# A nanobody against Immunity protein 22

The target is Immunity protein 22 from Enterobacteriaceae.

Target sequence: MSRDFSVYLHAAKMPAPPAWRAEIKQQGFACDLDDDFDPLTFSGFLPCPVEEKISGFEYYARELDDDDFAELDGVQPFNYSITFCAGSRPAETMAALAAASCLAKLSGGVLYDFYSGEMILAEHAVEWAKSQTA

Starting nanobody, numbered sequentially along the chain: QLQLVESGGGLVQAGGSLRLSCTASGFNRLAGWFRQGPGKEREFVASIIWVAGVKYYADSVKGRFTISRDNAKNTLYLQMNSLKSEDTAVYYCATSKSISSNYDDENDYDYWGKGTRVTVSS

Modelled complex:
């Protein structure tokens, strides 16, 4: 089953990709984020191999607008959205969970799970993500 | 079976505006609008990545048409401003289970509505 997540954050708090990659590894996730991209402008498939197997997710970065604020509570006061769209394979879901949760933690943002409708705060994001991959 | 129902079509004078709606039991990851004018093949108008909100437009409608969605109402919209006679067509909404690099290719869309007719008079 495909899984989709968004992280809402302040663009000024976006971590550098190498720091993001390092946090994913430090938290014990078994995926290796490709860190050669501009996290505020990149769009497309972002590789994140899992145990040296091909994995990753579709990545979308954009500024938040009035439609976003009208649809979801808790998106204010943030100004930016990173959306992770994982395919149906478990490795793809794990890569997206690892990347999204560590981004939320590093940026002080919030993680939104489109499947459950749950908004997860930065201090809980990594623990929550690990509970989803059990 | 996913069913899509378009509405909001009609007769409008050139320079006018219309808002099309498409309701469904649920939209998939890619949703869009296509149109087919008299004697023409069906062509891409606009699409949106449902969860991400990223929007794409055909060059012929950029700046005049706006795609949007309301997740709570399971509704896709197309706001059409500054309408021209060449916008006369049957407008179809469509959705796809997967995100595709070919967001403008009708063959990548899995489910289609029956269409709503828009006629722009000069």
């Amino acid at each position: 089953m495909s899984r989709d997540f968004s992280v809402y954050l302040h663009a000024a708090k976006m971590p550098a990709p190498p720091a993001w990659r390092a946090e994913i590894k430090q938290q014990g996730f078994a995926c290796d984020l490709d860190d050669d991209f501009d996290p505020l402008t990149f769009s497309g498939f972002l590789p994140c191999p899992v145990e040296e197997k091909i994995s990753g997710f579709e990545y979308y970065a954009r500024e938040l607008d009035d439609d976003d604020f009208a649809e979801l509570d808790g998106v204010q006061p943030f100004n930016y959205s990173i959306t992770f769209c994982a395919g149906s394979r478990p490795a793809e879901t794990m890569a997206a969970l690892a990347a999204a949760s560590c981004l939320a933690k590093l940026s002080g943002g919030v993680l939104y799970d489109f499947y459950s409708g749950e908004m997860i705060l930065a201090e809980h994001a990594v623990e929550w993500a690990k509970s989803q991959t059990a | 079976q996913l069913q899509l129902v378009e509405s909001g079509g009609g007769l409008v004078q050139a320079g006018g505006s219309l808002r099309l709606s498409c309701t469904a039991s649920g939209f998939n990851r890619l949703a869009g609008w296509f149109r087919q004018g008299p004697g023409k093949e069906r062509e891409f108008v606009a699409s949106i990545i449902w969860v991400a909100g990223v929007k794409y437009y055909a060059d012929s409608v950029k700046g005049r048409f706006t795609i949007s969605r309301d997740n709570a109402k399971n509704t896709l919209y197309l706001q059409m401003n500054s309408l021209k006679s060449e916008d006369t067509a049957v407008y179809y909404c469509a959705t796809s289970k997967s995100i595709s690099s070919n967001y403008d290719d009708e063959n990548d869309y899995d489910y289609w509505g029956k269409g709503t007719r828009v006629t722009v008079s000069s």

All structures and binding outcomes here are computed predictions, and none has been checked by experiment.

## Binder residues facing the target's Y60

Trial 1 makes the mutation A52Q, and predicted binding is reduced. In the starting nanobody, A52 rests against Y60 and T83, both on strands of the target, while its backbone forms a hydrogen bond with the target's R62. With glutamine there, the nanobody has no reliable modelled placement. A methyl group probably fits this spot where a longer, polar side chain cannot, and the starting sequence remains the working design.

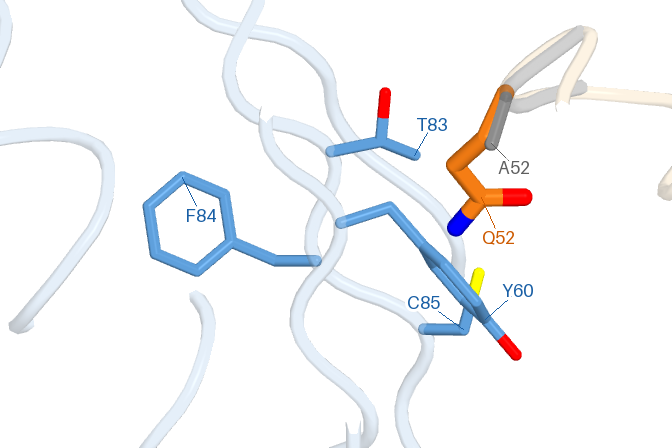
A52Q, laid onto the earlier design's pose near target residues Y60 and T83, with the old side chain in gray, the new one in orange and the target's residues in blue. Throughout, dashed lines are the polar contacts of just the one model drawn; the text counts only contacts that most of the models share.

In trial 2, I99W gives weaker predicted binding. The binder's I99 lies against the target's Y60 and C85, an aromatic ring and a cysteine that offer a largely nonpolar surface. Tryptophan is also hydrophobic, but the variant yields no dependable complex, which suggests that its broad, rigid ring is the wrong shape for the space. Isoleucine stays.

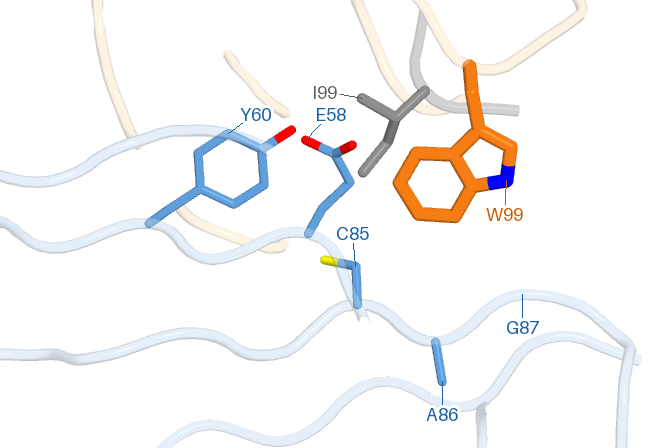
I99W beside target residues E58, Y60 and C85.

## Around the target's D4

Trial 3 introduces R29T, which reduces predicted binding. The binder's R29 forms a salt bridge with the target's D4 and donates a hydrogen bond to the backbone of its A86. Threonine has neither the charge nor the reach of arginine, so it probably cannot replace these interactions. The variant's position on the target is uncertain, and the mutation is dropped.

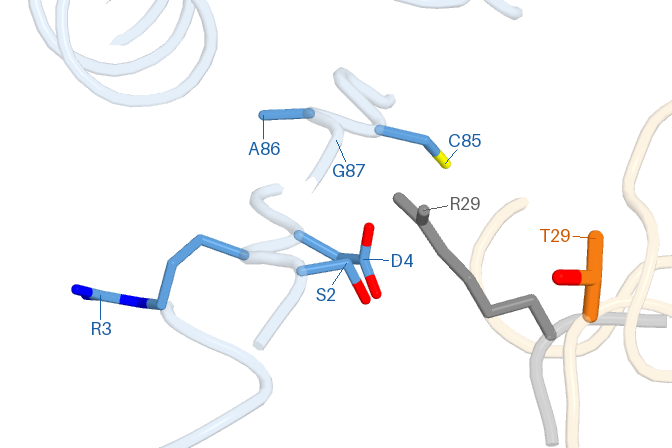
R29T with the surrounding target residues, including D4, C85 and A86.

Trial 4 tests V51K/G53D, and predicted binding is weaker. The binder's V51 sits against the target's D4 and F114, whereas G53 only grazes the target's R62. The double mutant puts charges at both positions and has no trustworthy bound arrangement. Either mutation could be responsible, and neither is kept.

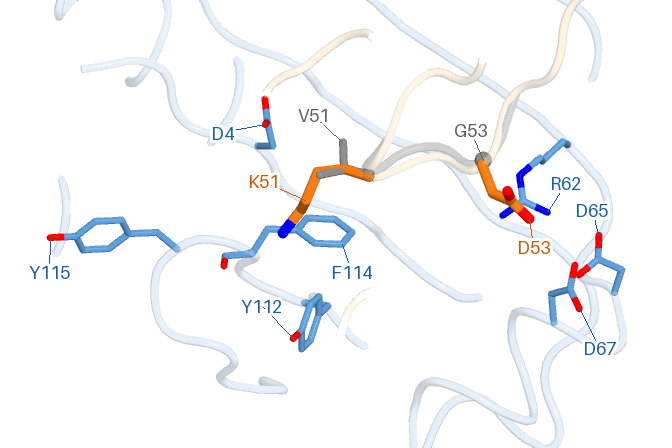
V51K/G53D, laid onto the earlier design's pose, among target residues including D4, R62, D67 and F114.

## Binder positions 101, 51 and 99

With S101N in trial 5, predicted binding is essentially unchanged. Neither serine nor asparagine at this binder position keeps a lasting contact with the target, consistent with a mild exchange of small polar groups outside the interface. Nearby, the binder's I99 loses its contact with the target's Y60, without an evident overall cost. The working design stays as it is.

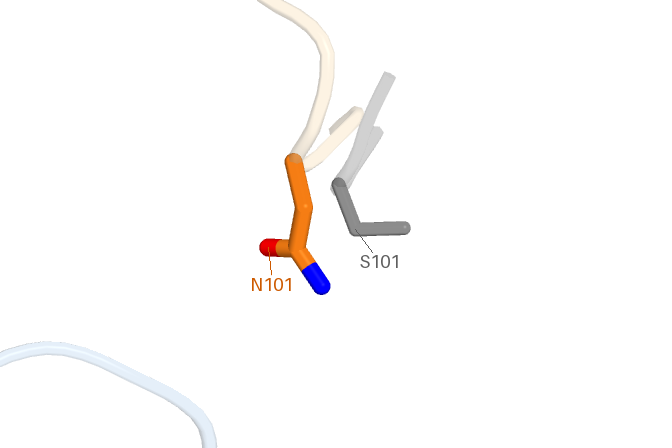
S101N, with no target residue near enough to be drawn.

Trial 6, V51R, reduces predicted binding. Valine's contacts with the target's D4 and F114 give way to a complex that cannot be modelled with confidence. An arginine next to an aspartate might seem to promise a salt bridge, but opposite charges help only if there is room to arrange them. The likely problem is bulk, and the mutation is discarded.

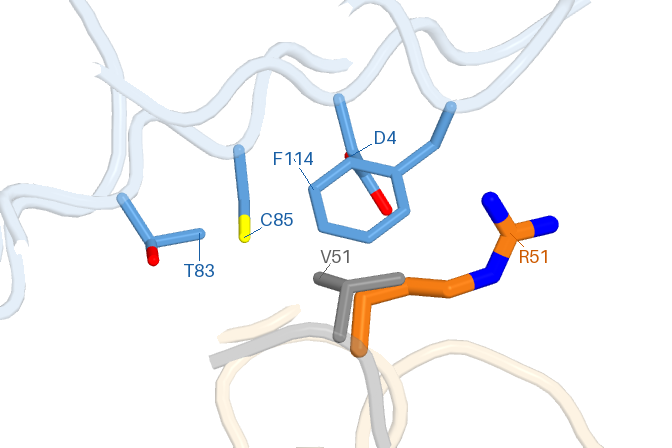
V51R near target residues D4, T83, C85 and F114.

Trial 7 combines I99L/S101N, and predicted binding is improved. The binder's L99 touches the target's Y60 and C85, as isoleucine does, and also reaches E58. N101 still has no stable partner on the target. Since S101N alone is neutral, leucine is the likelier source of the gain, although it is not tested separately. It has the same volume as isoleucine but branches one carbon farther from the backbone, which may spread it better across these strands. Both mutations enter the working design.

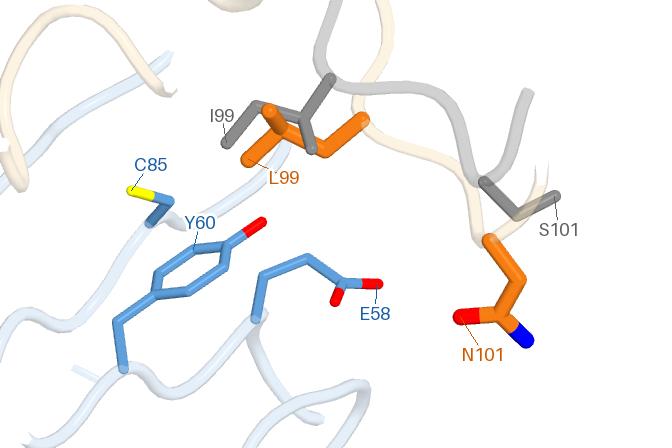
I99L/S101N, shown with target residues E58, Y60 and C85.

Predicted binding becomes weaker with L99M in trial 8. Leucine's fit against the target's E58, Y60 and C85 is replaced by an uncertain placement of the whole nanobody. Methionine is similarly nonpolar but unbranched and more flexible. Together with the tryptophan result, this suggests that the site selects for shape as well as hydrophobicity, and L99 is retained.

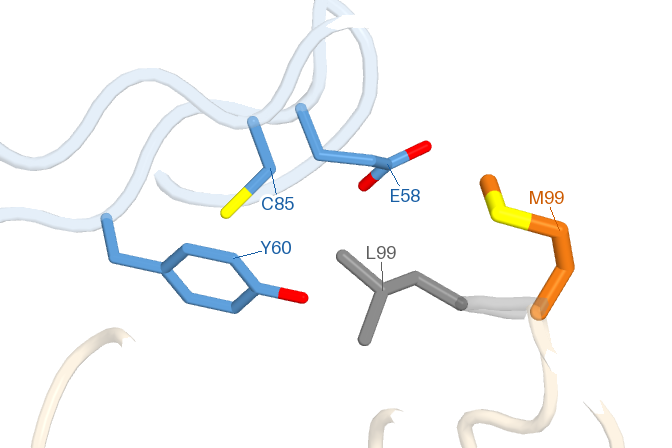
L99M next to target residues E58, Y60 and C85.

## The binder loop beside the target's R62

In trial 9, G53E greatly reduces predicted binding. The binder's G53 makes only glancing contact with the target's R62, and although glutamate could in principle pair with that arginine, no credible complex emerges. Glycine may permit a backbone turn that other residues resist, or the new charge may be repelled by the target's nearby D68 and E71. Either reading also fits trial 4, which includes an aspartate here. Glycine stays.

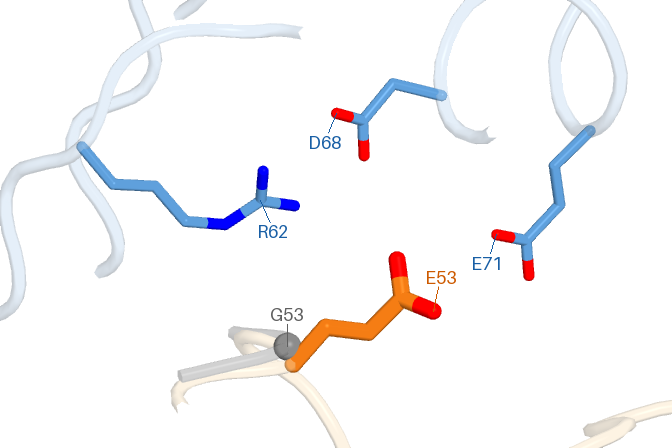
G53E, laid onto the earlier design's pose, with target residues R62, D68 and E71.

Trial 10 brings in A52E/L99M, and predicted binding is much weaker. Both original binder residues lean on the target's Y60, with A52 also meeting T83 and L99 meeting E58 and C85. The variant has no well-defined docking position. L99M alone causes a smaller setback, so glutamate at 52 probably adds harm of its own, plausibly by crowding the same space as glutamine. Neither mutation is carried forward.

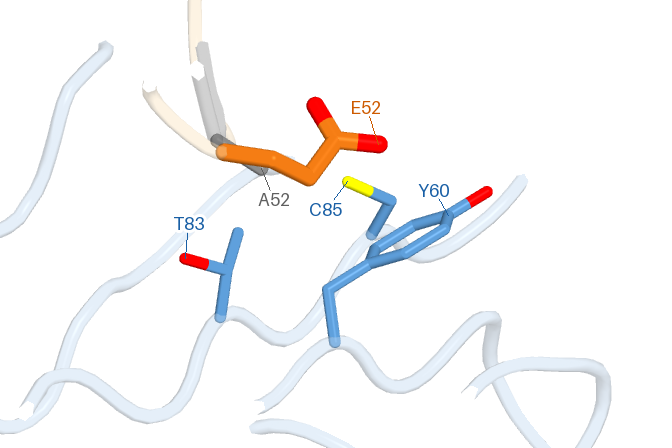
The A52E mutation close to target residues Y60, T83 and C85.

## The surface formed by the target's D4, C85 and F114

R29A, in trial 11, sharply reduces predicted binding. In the working design, R29 lies along the target's C85 in addition to pairing with D4 and bonding to the backbone of A86. Alanine removes the charged group and most of the chain that carries it, and the modelled complex becomes unreliable. The arginine appears to act as an anchor and is kept.

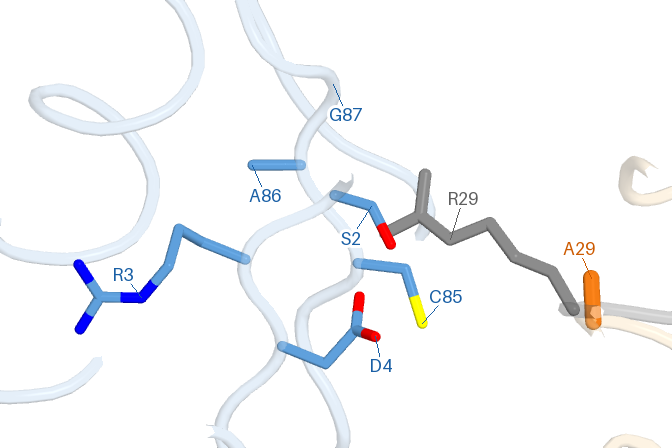
R29A with target residues including D4, C85 and A86.

Trial 12 makes V51A, and predicted binding is much stronger. The binder's A51 still touches the target's D4 and F114, and the contact changes appear elsewhere. The binder's N71 gains hydrogen bonds to the target's Y112 and to the backbone of F114, and it also settles against F114. Meanwhile the binder's V54 loses contact with the target's Y60.

A reasonable inference is that the smaller side chain lets the nanobody seat itself a little differently, bringing N71 within reach of new partners. That would also fit the poor showing of arginine at 51. V51A joins the working design.

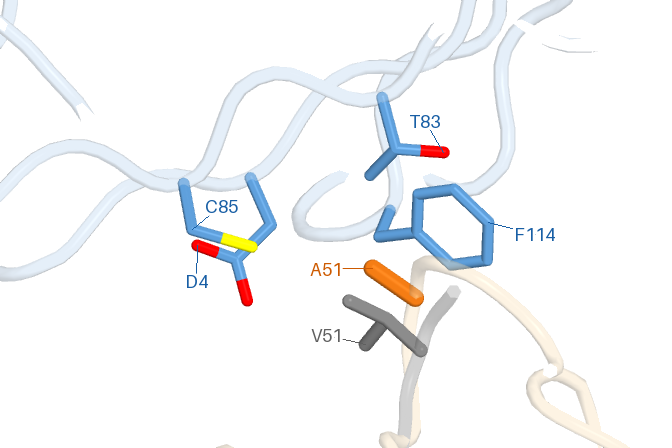
V51A among target residues D4, T83, C85 and F114.

In trial 13, R29Y leaves predicted binding far weaker. The binder's R29 now rests against both D4 and C85 of the target, keeping its salt bridge and its hydrogen bond to A86. Tyrosine is large and can donate a hydrogen bond, but it is neutral and stiff, and no convincing bound structure results. Size alone apparently cannot stand in for arginine, which stays.

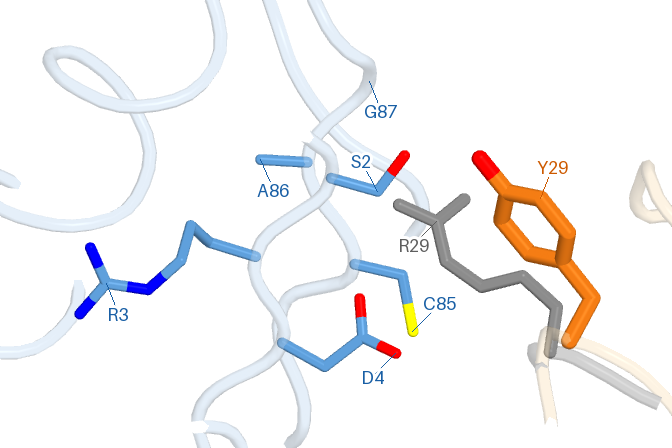
R29Y, laid onto the earlier design's pose, near target residues D4, C85 and A86.

Trial 14 tries R29L, and predicted binding is reduced. The binder's L29 merely brushes the target's S2 and D4, with the salt bridge, the bond to A86 and the contact with C85 all gone. Leucine can mimic part of arginine's hydrocarbon stem but none of its charged tip, which probably accounts for the loss. The mutation is set aside.

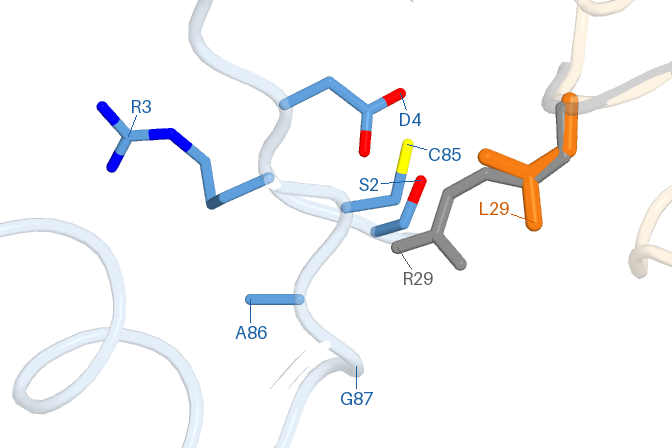
R29L with target residues including S2, D4, C85 and A86.

## Binder positions 29, 30, 51 and 52

Trial 15 introduces L30R, and predicted binding is improved. Neither leucine nor arginine at this binder position holds a persistent contact with the target, so the contacts do not explain the gain. An added positive charge might suit this acidic target at a distance, or influence the loop bearing R29, but both ideas are conjecture. L30R is carried into the working design.

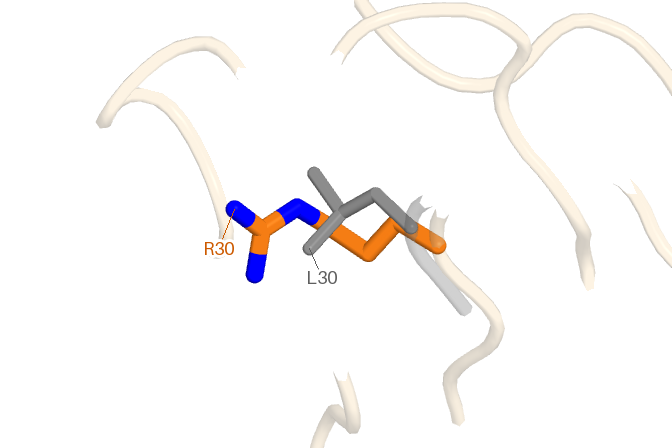
L30R, with no target residue close enough to appear.

With A51Q in trial 16, predicted binding is greatly reduced. The binder's A51 fits against the target's D4 and F114, whereas the glutamine variant cannot be placed with any certainty. Glutamine is uncharged, so its failure alongside that of arginine points to size as the shared difficulty. Alanine is retained.

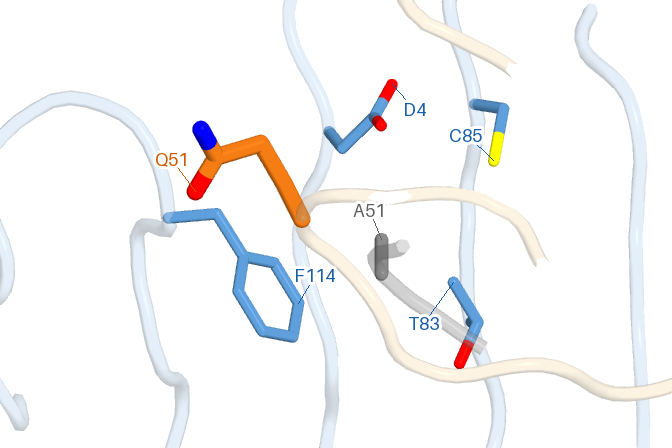
A51Q beside target residues D4, T83, C85 and F114.

Trial 17 pairs R29H/A52D, and predicted binding is much weaker. The mutations replace both the arginine that engages the target's D4, C85 and A86 and the alanine that meets its Y60, T83 and R62, leaving no reliable complex. Histidine is shorter than arginine and mostly neutral, while aspartate brings a charge to an apparently snug site. Each is a plausible cause, but their effects cannot be separated, and neither is kept.

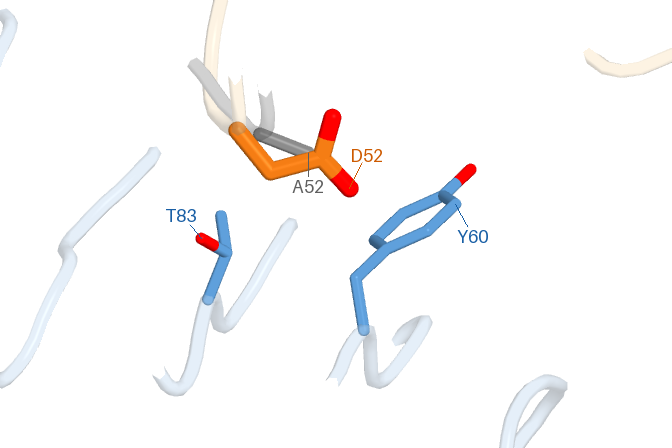
The A52D mutation, laid onto the earlier design's pose, with target residues Y60 and T83.

## The interface as a whole

The best design is the working design from trial 15. It carries L30R/V51A/I99L/S101N, and its predicted binding is much stronger than that of the starting nanobody, though confidence in the modelled interface is only moderate.

Final sequence: QLQLVESGGGLVQAGGSLRLSCTASGFNRRAGWFRQGPGKEREFVASIIWAAGVKYYADSVKGRFTISRDNAKNTLYLQMNSLKSEDTAVYYCATSKSLSNNYDDENDYDYWGKGTRVTVSS

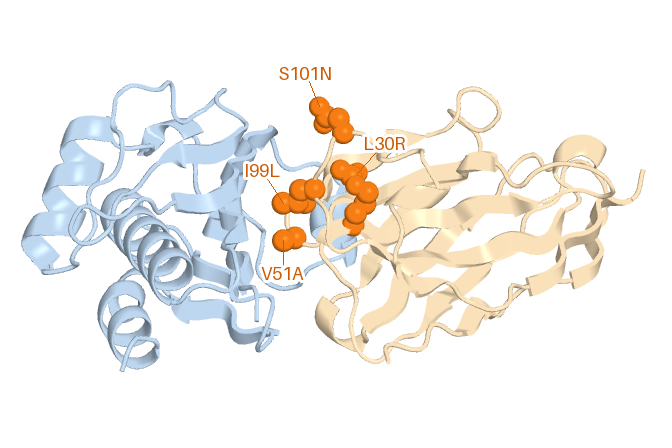
The whole final complex, with the target in pale blue, the binder in pale orange and the side chains that differ from the start as orange spheres.

The predictions favor a binder that covers the target's Y60 with compact nonpolar side chains, here I49, A52 and L99. Leucine is the preferred residue among those tried at 99, where it also reaches the target's E58 and C85. Polar interactions surround this patch: the binder's R29 pairs with the target's D4 and bonds to the backbone of A86, K55 pairs with the target's D67, and N71 bonds to the target's Y112 and the backbone of F114. Arginine is also favored at binder position 30, for reasons the contacts leave open.

In the binder loop from 51 to 53, the predictions favor very small residues: alanine at 51 and 52, and glycine at 53. They argue against long or charged side chains in that loop, even beside an opposite charge on the target, against tryptophan or methionine at 99, and against giving up the long, positively charged side chain of R29.